Changing a nanobody at its interface with a kinase

The target is a kinase, possibly a single domain of it: MSQSQRFGAQHPQAAGPDAGHHPRAATLLLMVGLPGAGKTTRAKELAATHRALRLTPDHWMIPLFGDSTADGRRWVLEGRLISVALQALRLGTSVVLDYGLWSRDERSALRWLARSVGASCQVVYLPVDRDVQLARIAHRQETTPHQTFPMSEADLDAWREQFQVPDAAELDGGEIPTPPPGWPGWQEWAVDTWPSCTDS

The starting nanobody, numbered sequentially like the target, is: QVKLQQSGGGLVQPGGSLRLSCAASESISNVPKMGWYRQAPGNQRELVATINIVGRERYADSVKGRFTISRDNAKNTVYLQMNNLEPGDTAVYYCNLKLFEYEYPRMTYWGQGTQVTVSS

Predicted starting complex, target first:
Amino acid sequence: MSQSQRFGAQHPQAAGPDAGHHPRAATLLLMVGLPGAGKTTRAKELAATHRALRLTPDHWMIPLFGDSTADGRRWVLEGRLISVALQALRLGTSVVLDYGLWSRDERSALRWLARSVGASCQVVYLPVDRDVQLARIAHRQETTPHQTFPMSEADLDAWREQFQVPDAAELDGGEIPTPPPGWPGWQEWAVDTWPSCTDS
Amino acid sequence: QVKLQQSGGGLVQPGGSLRLSCAASESISNVPKMGWYRQAPGNQRELVATINIVGRERYADSVKGRFTISRDNAKNTVYLQMNNLEPGDTAVYYCNLKLFEYEYPRMTYWGQGTQVTVSS
């Protein structure tokens, strides 16, 4: 059967640099919402629909470290998972990033990074009513106490105060704002925020 | 909830020095990013300096070589050493920390602000 391989009409056409800039080859889906919004359920649905790699820090924290409590390692892990996401996008595989992504700056940095590797980016916002959120958090504390930390209503209110609801430009894939004053670009902002997001 | 208590600051003549402190109510050893920002009247709050979890420091161009950010993990305190101060450094200075409080929440905490005035 070596003769059929010589008729290299079956060889994929070599992608030139311009062909590698097809912006719809892969999509980065950013899951955005407060705890209790249902991000994980929606992320699983989107991963199936888009045939996407789903990355959530919880899936990695417990197998790597034995628990999911905050100790700074989640921040480092988030950077490594961003690096994995960018590699998958370059290969044409869509990614669902299940991080919560409360700040507009975090979302803007990730939107910029996806575009920098030739991928599209979609912000998927899941709102949750305060009372629904409280009920879901209380249920999780009763049923999986080793995987959660006790939280007060004041904690939830502080979270809601800090959460920056995505605007129309973010939801529609529009213009990415410039970085905050003092930053030359979103890449520098991202590397400072997630220092482990580079391989070096 | 993390609380940030700032101290230091005040009035200084040009060429002088000040050291700002920002004491956190919890450990800062695993904090991914800490920083100092400043805001003059009528202006946006702007970056002065940051230090990240791997110890990489970043400075605004206007302060590079004059200001130094540092941290003392045993005291849960981040510092800004300000040398060779200029009238353009007059502002309210704010420290901040970005920290996981629990599971997913990513919280940004700000200090109360410290006035620095560099007079003629």

All structures and binding changes here are computed predictions, not measurements.

The first candidate makes Glu103→Ser in the binder's CDR3, removing a negative charge near the target's Asp58. With this change, the binder is predicted to bind about equally well, so the starting design remains the incumbent. The serine only grazes target Phe149, and relieving the charge repulsion seems insufficient here.

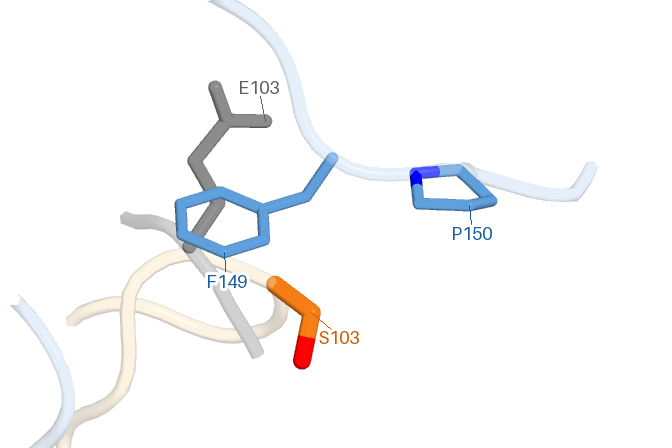
Glu103→Ser near target Phe149 and Pro150, with the old binder overlaid on the new pose (old side chain gray, new orange, target residues blue). Here and below, any dashes link polar atoms that lie close in one sampled model; some don't hold up in repeat predictions, and the text doesn't count them.

The next candidate combines Asn30→Glu and Lys33→Arg in CDR1 with Arg106→Asn and Met107→Tyr in CDR3. On the target, the old asparagine touches Asp71, the lysine pairs with Asp192, the arginine pairs with Glu78 and Glu106, and the methionine lies against Ala158, Trp159 and Gln162. Computed affinity falls far below the incumbent's. No reliable pose emerges, so contacts cannot explain the loss.

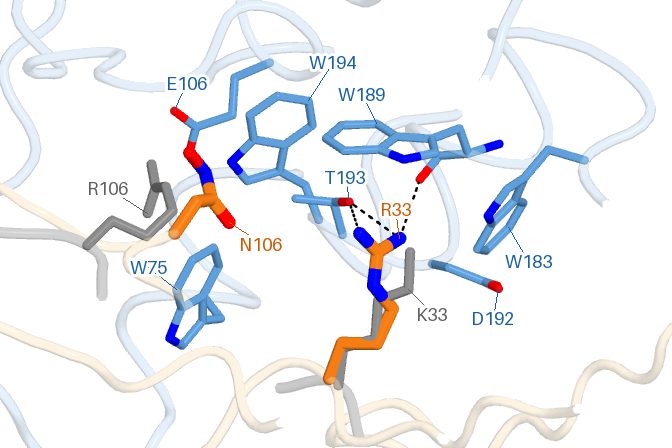
Arg106→Asn and Lys33→Arg, with target Trp75, Glu106, Asp192 and Thr193.

Glu103→Gln, Arg106→Trp, Met107→Gln and Thr108→Tyr come together in CDR3, replacing the glutamate, arginine and methionine just described, plus a threonine whose backbone hydrogen-bonds to target Gln162. Predicted affinity is similar to the incumbent's, and the set is dropped. The pose shifts and binder positions 107 and 108 disengage, but new packing on target Asp71, Gly72 and Trp102 may compensate.

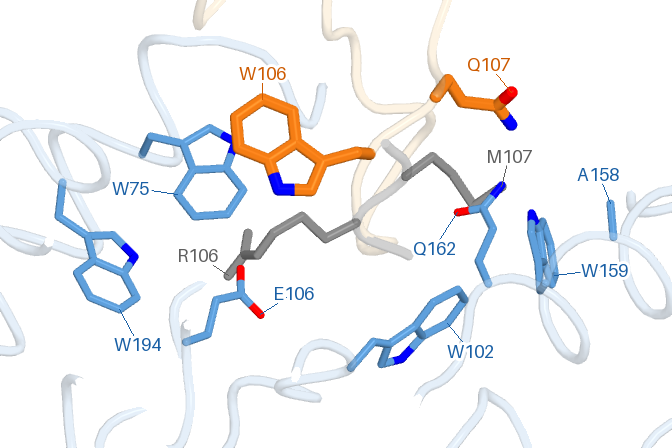
Arg106→Trp and Met107→Gln, with target Trp75, Glu106, Trp159 and Gln162.

Pro105→Gly removes a CDR3 ring that rests on target Trp102 and Trp159. The binder is now expected to bind better, and this candidate becomes the incumbent. Glycine itself makes little contact, but binder Met107 reaches target Trp102. A more flexible backbone may let neighboring residues settle against the target.

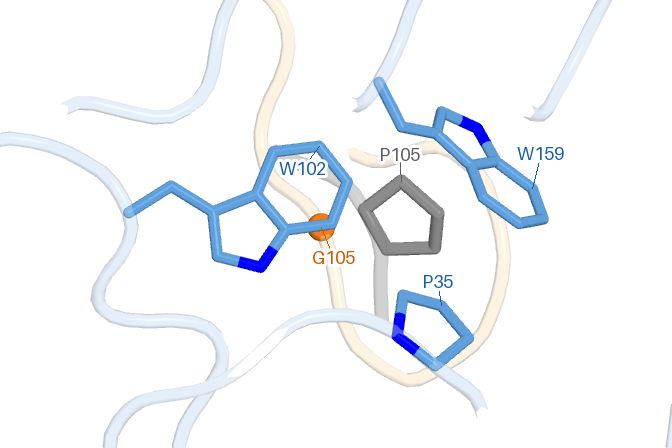
Pro105→Gly, with target Pro35, Trp102 and Trp159.

Pro32→Leu, Asn52→Trp, Leu99→Met and Tyr104→Gln span all three CDRs. On the target, the proline meets Trp75, the asparagine skims Asp192 and Pro195, the old leucine grazes Trp75, and the tyrosine contacts Pro35 and Trp102. In silico, affinity is on par with the incumbent's, and nothing is kept. Binder Gln104 hydrogen-bonds to the target backbone and Leu32 and Trp52 add packing, perhaps offset by losses such as Lys33's bond to target Thr193.

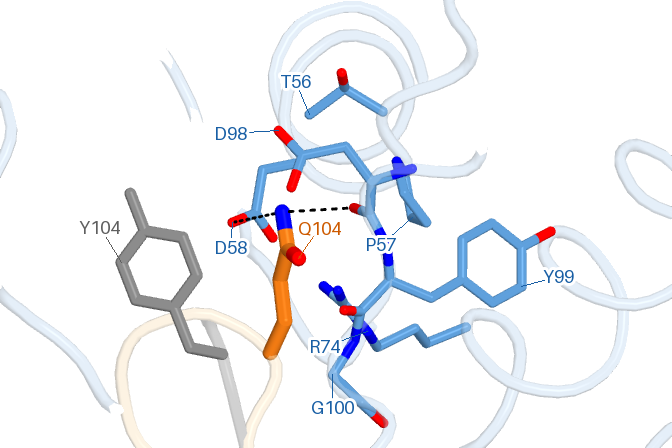
Tyr104→Gln, with target Asp98, Tyr99 and Gly100.

Glu103→Ser returns alongside Arg106→Thr. The glutamate sits near target Asp58, while the arginine lies on target Trp75 and forms salt bridges with Glu78 and Glu106. Predicted affinity is higher, and both changes are carried forward. The threonine keeps the tryptophan contact and hydrogen-bonds to target Glu106, while binder Phe100 and Glu101 gain packing. A small polar residue may fit better at 106, though the serine, neutral in the starting design, could contribute here.

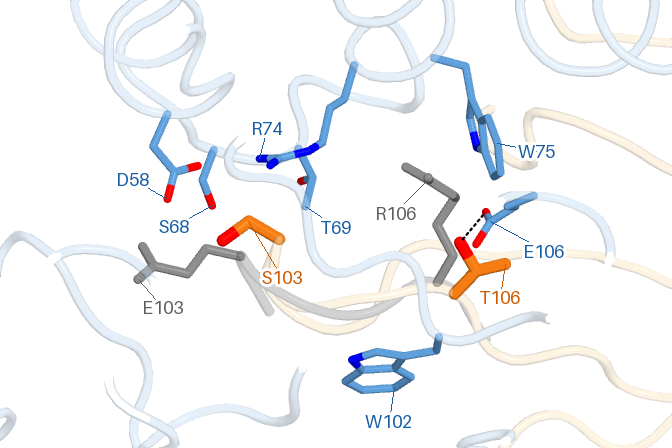
Arg106→Thr and Glu103→Ser, with target Asp58, Trp75 and Glu106.

Thr106→Ile replaces that threonine, which touches target Trp75 and Glu106, with a nonpolar residue. With this change, the binder is predicted to bind worse, so threonine stays. Isoleucine still meets the tryptophan but has no hydroxyl to offer the glutamate, and some contacts elsewhere disappear. A greasy group probably sits poorly beside the carboxylate.

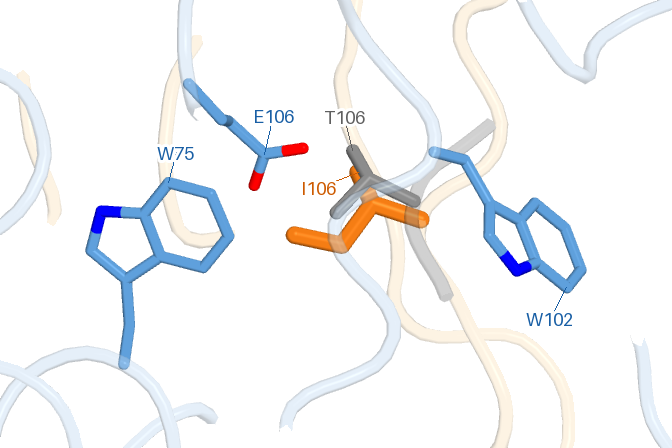
Thr106→Ile, with target Trp75, Trp102 and Glu106.

Arg56→Tyr in CDR2 joins Glu101→Arg, Ser103→Ala and Thr108→His in CDR3. In that order, the old residues brush target Val191, rest on Trp159, skim Asp58, Ser68 and Arg74, and bond through the backbone to Gln162. Computed affinity declines sharply. Binder Arg101 has no stable partner, and packing on target Pro195, Glu78 and Met151 is lost. These losses may add up, but no single change can be blamed.

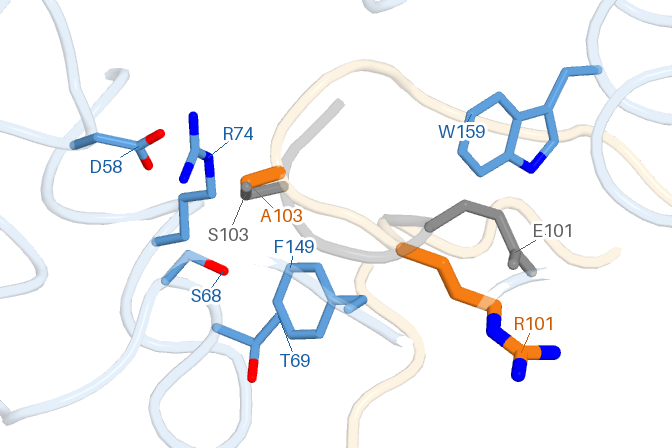
Ser103→Ala and Glu101→Arg, with target Asp58, Arg74 and Trp159.

Pro32→Ile alters a CDR1 residue lying against target Trp75. This variant's predicted affinity is higher, making it the incumbent. Isoleucine keeps that contact, and binder Asn52 gains a hydrogen bond to target Asp192, although framework contacts with target Pro181 vanish. The branched hydrophobic side chain may suit the tryptophan's flat face. Simply removing proline may not suffice, since leucine brought no gain in an earlier combination.

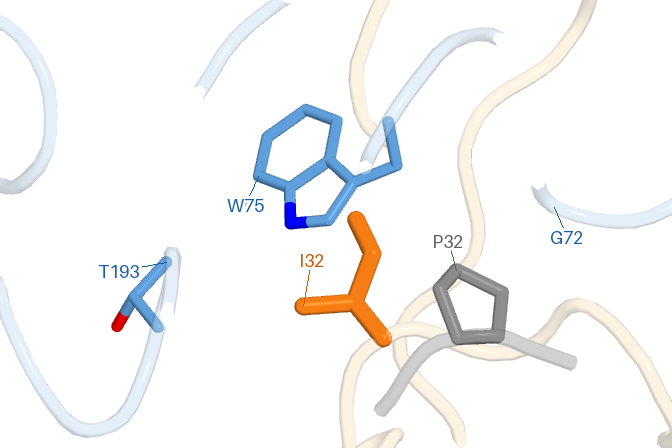
Pro32→Ile, with target Gly72, Trp75 and Thr193.

Thr108→Asn changes the CDR3 residue whose backbone bonds to target Gln162. The binder is expected to bind about as well as before, and the incumbent stands. The bond persists, presumably because it does not involve the binder's side chain.

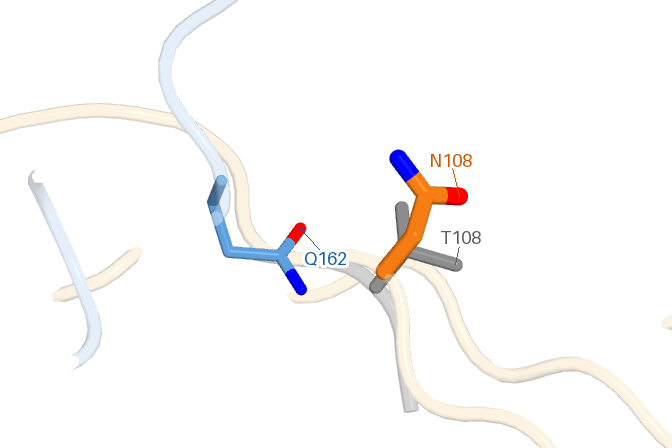
Thr108→Asn, with target Gln162.

Lys33→Arg, Ile53→Ser, Lys98→Trp and Phe100→Tyr again involve every CDR. Binder Lys33 engages target Asp192 and Thr193, while the other three respectively touch target Pro195, graze Trp189, and lie against Arg74, Trp75 and Glu78. In silico, affinity improves, and all four are kept.

The new arginine preserves the salt bridge and hydrogen bond while reaching target Trp183, and the serine meets target Trp75. The tryptophan spreads across target Glu106, Trp189 and Thr193, and the tyrosine hydrogen-bonds to target Arg74. Fuller packing and new polar contacts plausibly outweigh the loss of binder Thr106's hydrogen bond, though the credit belongs to the set.

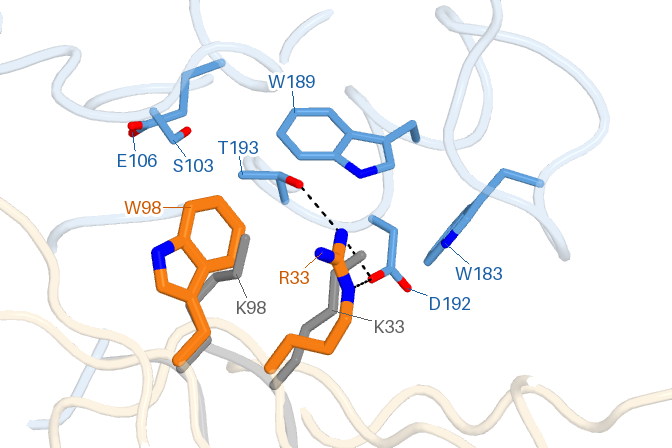
Lys33→Arg and Lys98→Trp, with target Trp183, Trp189, Asp192 and Thr193.

Thr106→Ser trims a CDR3 residue now only loosely touching target Trp75, Trp102 and Glu106. Predicted affinity is similar, so threonine remains. Serine restores the hydrogen bond to target Glu106, while binder Arg58 loses its salt bridge to target Glu188. Either small hydroxyl side chain seems acceptable.

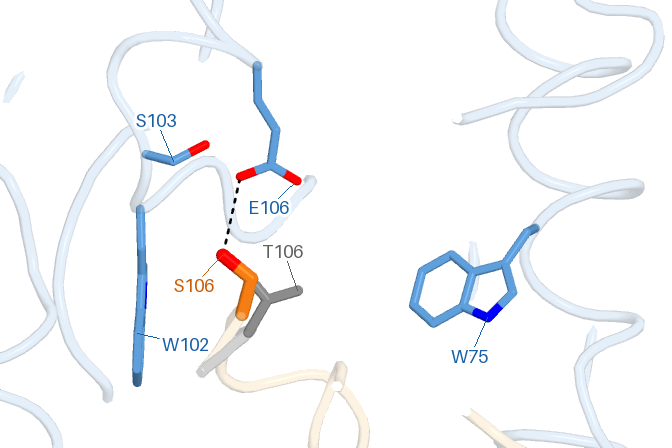
Thr106→Ser, with target Trp75, Trp102 and Glu106.

Val31→Leu enlarges a CDR1 residue that just brushes target Trp75. With this change, the binder is predicted to bind about equally well, and valine stays. Leucine finds no lasting contact, suggesting that this side chain is peripheral.

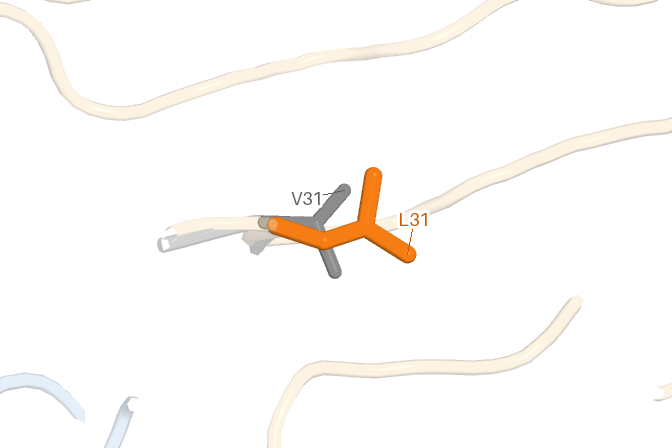
Val31→Leu, with no target residue near enough to draw.

Val31→Leu is then combined with Ile32→Leu in CDR1 and Tyr100→Asp and Tyr104→Trp in CDR3. On the target, the valine grazes Trp75, the isoleucine meets Trp75 and Thr193, the first tyrosine contacts Thr69, Arg74 and Trp75, and the second nestles among Pro35, Trp102, Met151 and Trp159. Computed affinity declines relative to the incumbent's. Both leucines and the tryptophan keep their predecessors' contacts, whereas the aspartate gives up packing on target Thr69 and Arg74 for a salt bridge to the latter. Losing the aromatic ring is a plausible cause, but it is not tested alone.

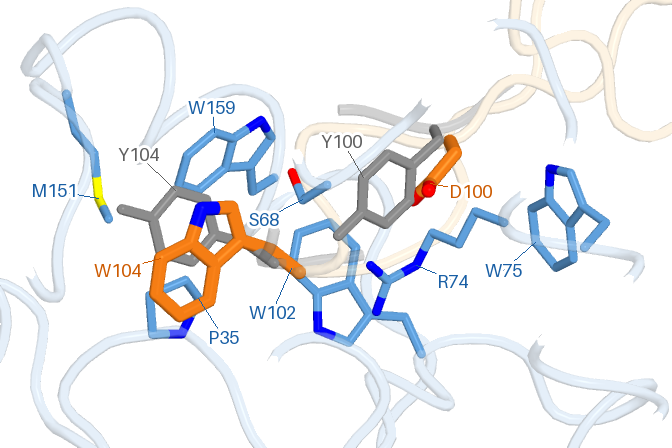
Tyr104→Trp and Tyr100→Asp, with target Pro35, Arg74, Trp75 and Trp102.

Thr108→Ile puts a hydrophobic side chain on the CDR3 residue bonded to target Gln162. Predicted affinity is similar, and the change is dropped. The backbone bond survives, as with asparagine and histidine, so the side chain appears to matter little.

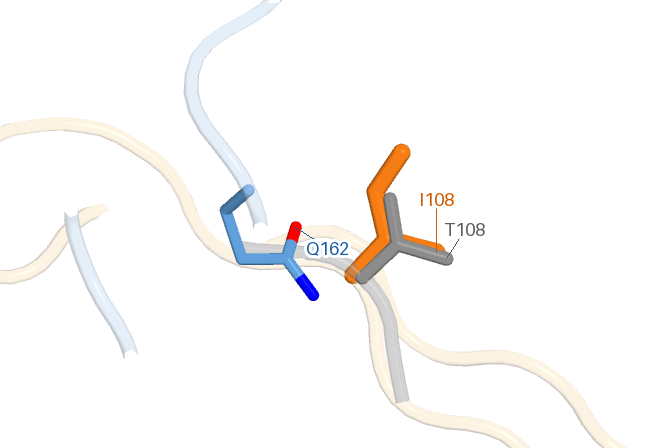
Thr108→Ile, with target Gln162.

Val54→Gly and Arg58→Thr shorten two CDR2 residues. The valine touches target Pro195, and the arginine lies on target Trp183, bonds to the Gly182 backbone and pairs with Glu188. With both changes, the binder is expected to bind worse. Glycine loses contact and threonine retains only the tryptophan, so lost reach probably explains the decline, though their shares cannot be separated.

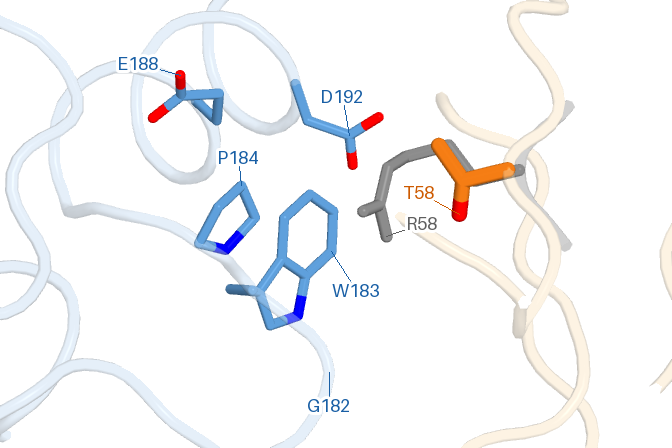
Arg58→Thr, with target Gly182, Trp183 and Glu188.

The best design carries Pro32→Ile, Lys33→Arg, Ile53→Ser, Lys98→Trp, Phe100→Tyr, Glu103→Ser, Pro105→Gly and Arg106→Thr. Its interface is confidently modelled, and it is predicted to bind far better than the start. Its sequence is: QVKLQQSGGGLVQPGGSLRLSCAASESISNVIRMGWYRQAPGNQRELVATINSVGRERYADSVKGRFTISRDNAKNTVYLQMNNLEPGDTAVYYCNLWLYEYSYGTMTYWGQGTQVTVSS

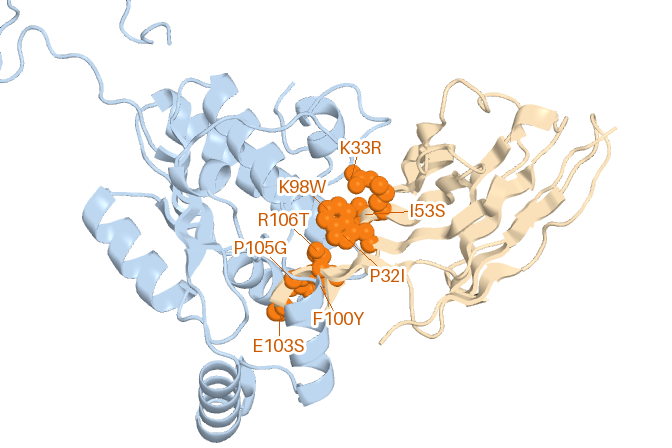
The final complex, with the target pale blue, the binder pale orange and side chains that differ from the start as orange spheres.

Against this target, the predictions favor hydrophobic and aromatic packing around its tryptophans, supported by well-placed polar groups. That means isoleucine at binder position 32 and tyrosine at 100 against target Trp75, tryptophan at 98 against target Trp189, and the binder's original Tyr104 and Met107 beside target Trp159. Long, positive side chains at binder positions 33 and 58 pair with target Asp192 and Glu188, while valine at 54 covers target Pro195. Within CDR3, the predictions favor glycine at 105 and a small hydroxyl residue at 106, and binder positions 31 and 108 tolerate the single changes tried.

They disfavor isoleucine at 106 and, on evidence from combined changes only, replacing the ring at 100 with an acid or shortening 54 and 58 together. An added salt bridge does not by itself signal higher predicted affinity, particularly when it costs packing.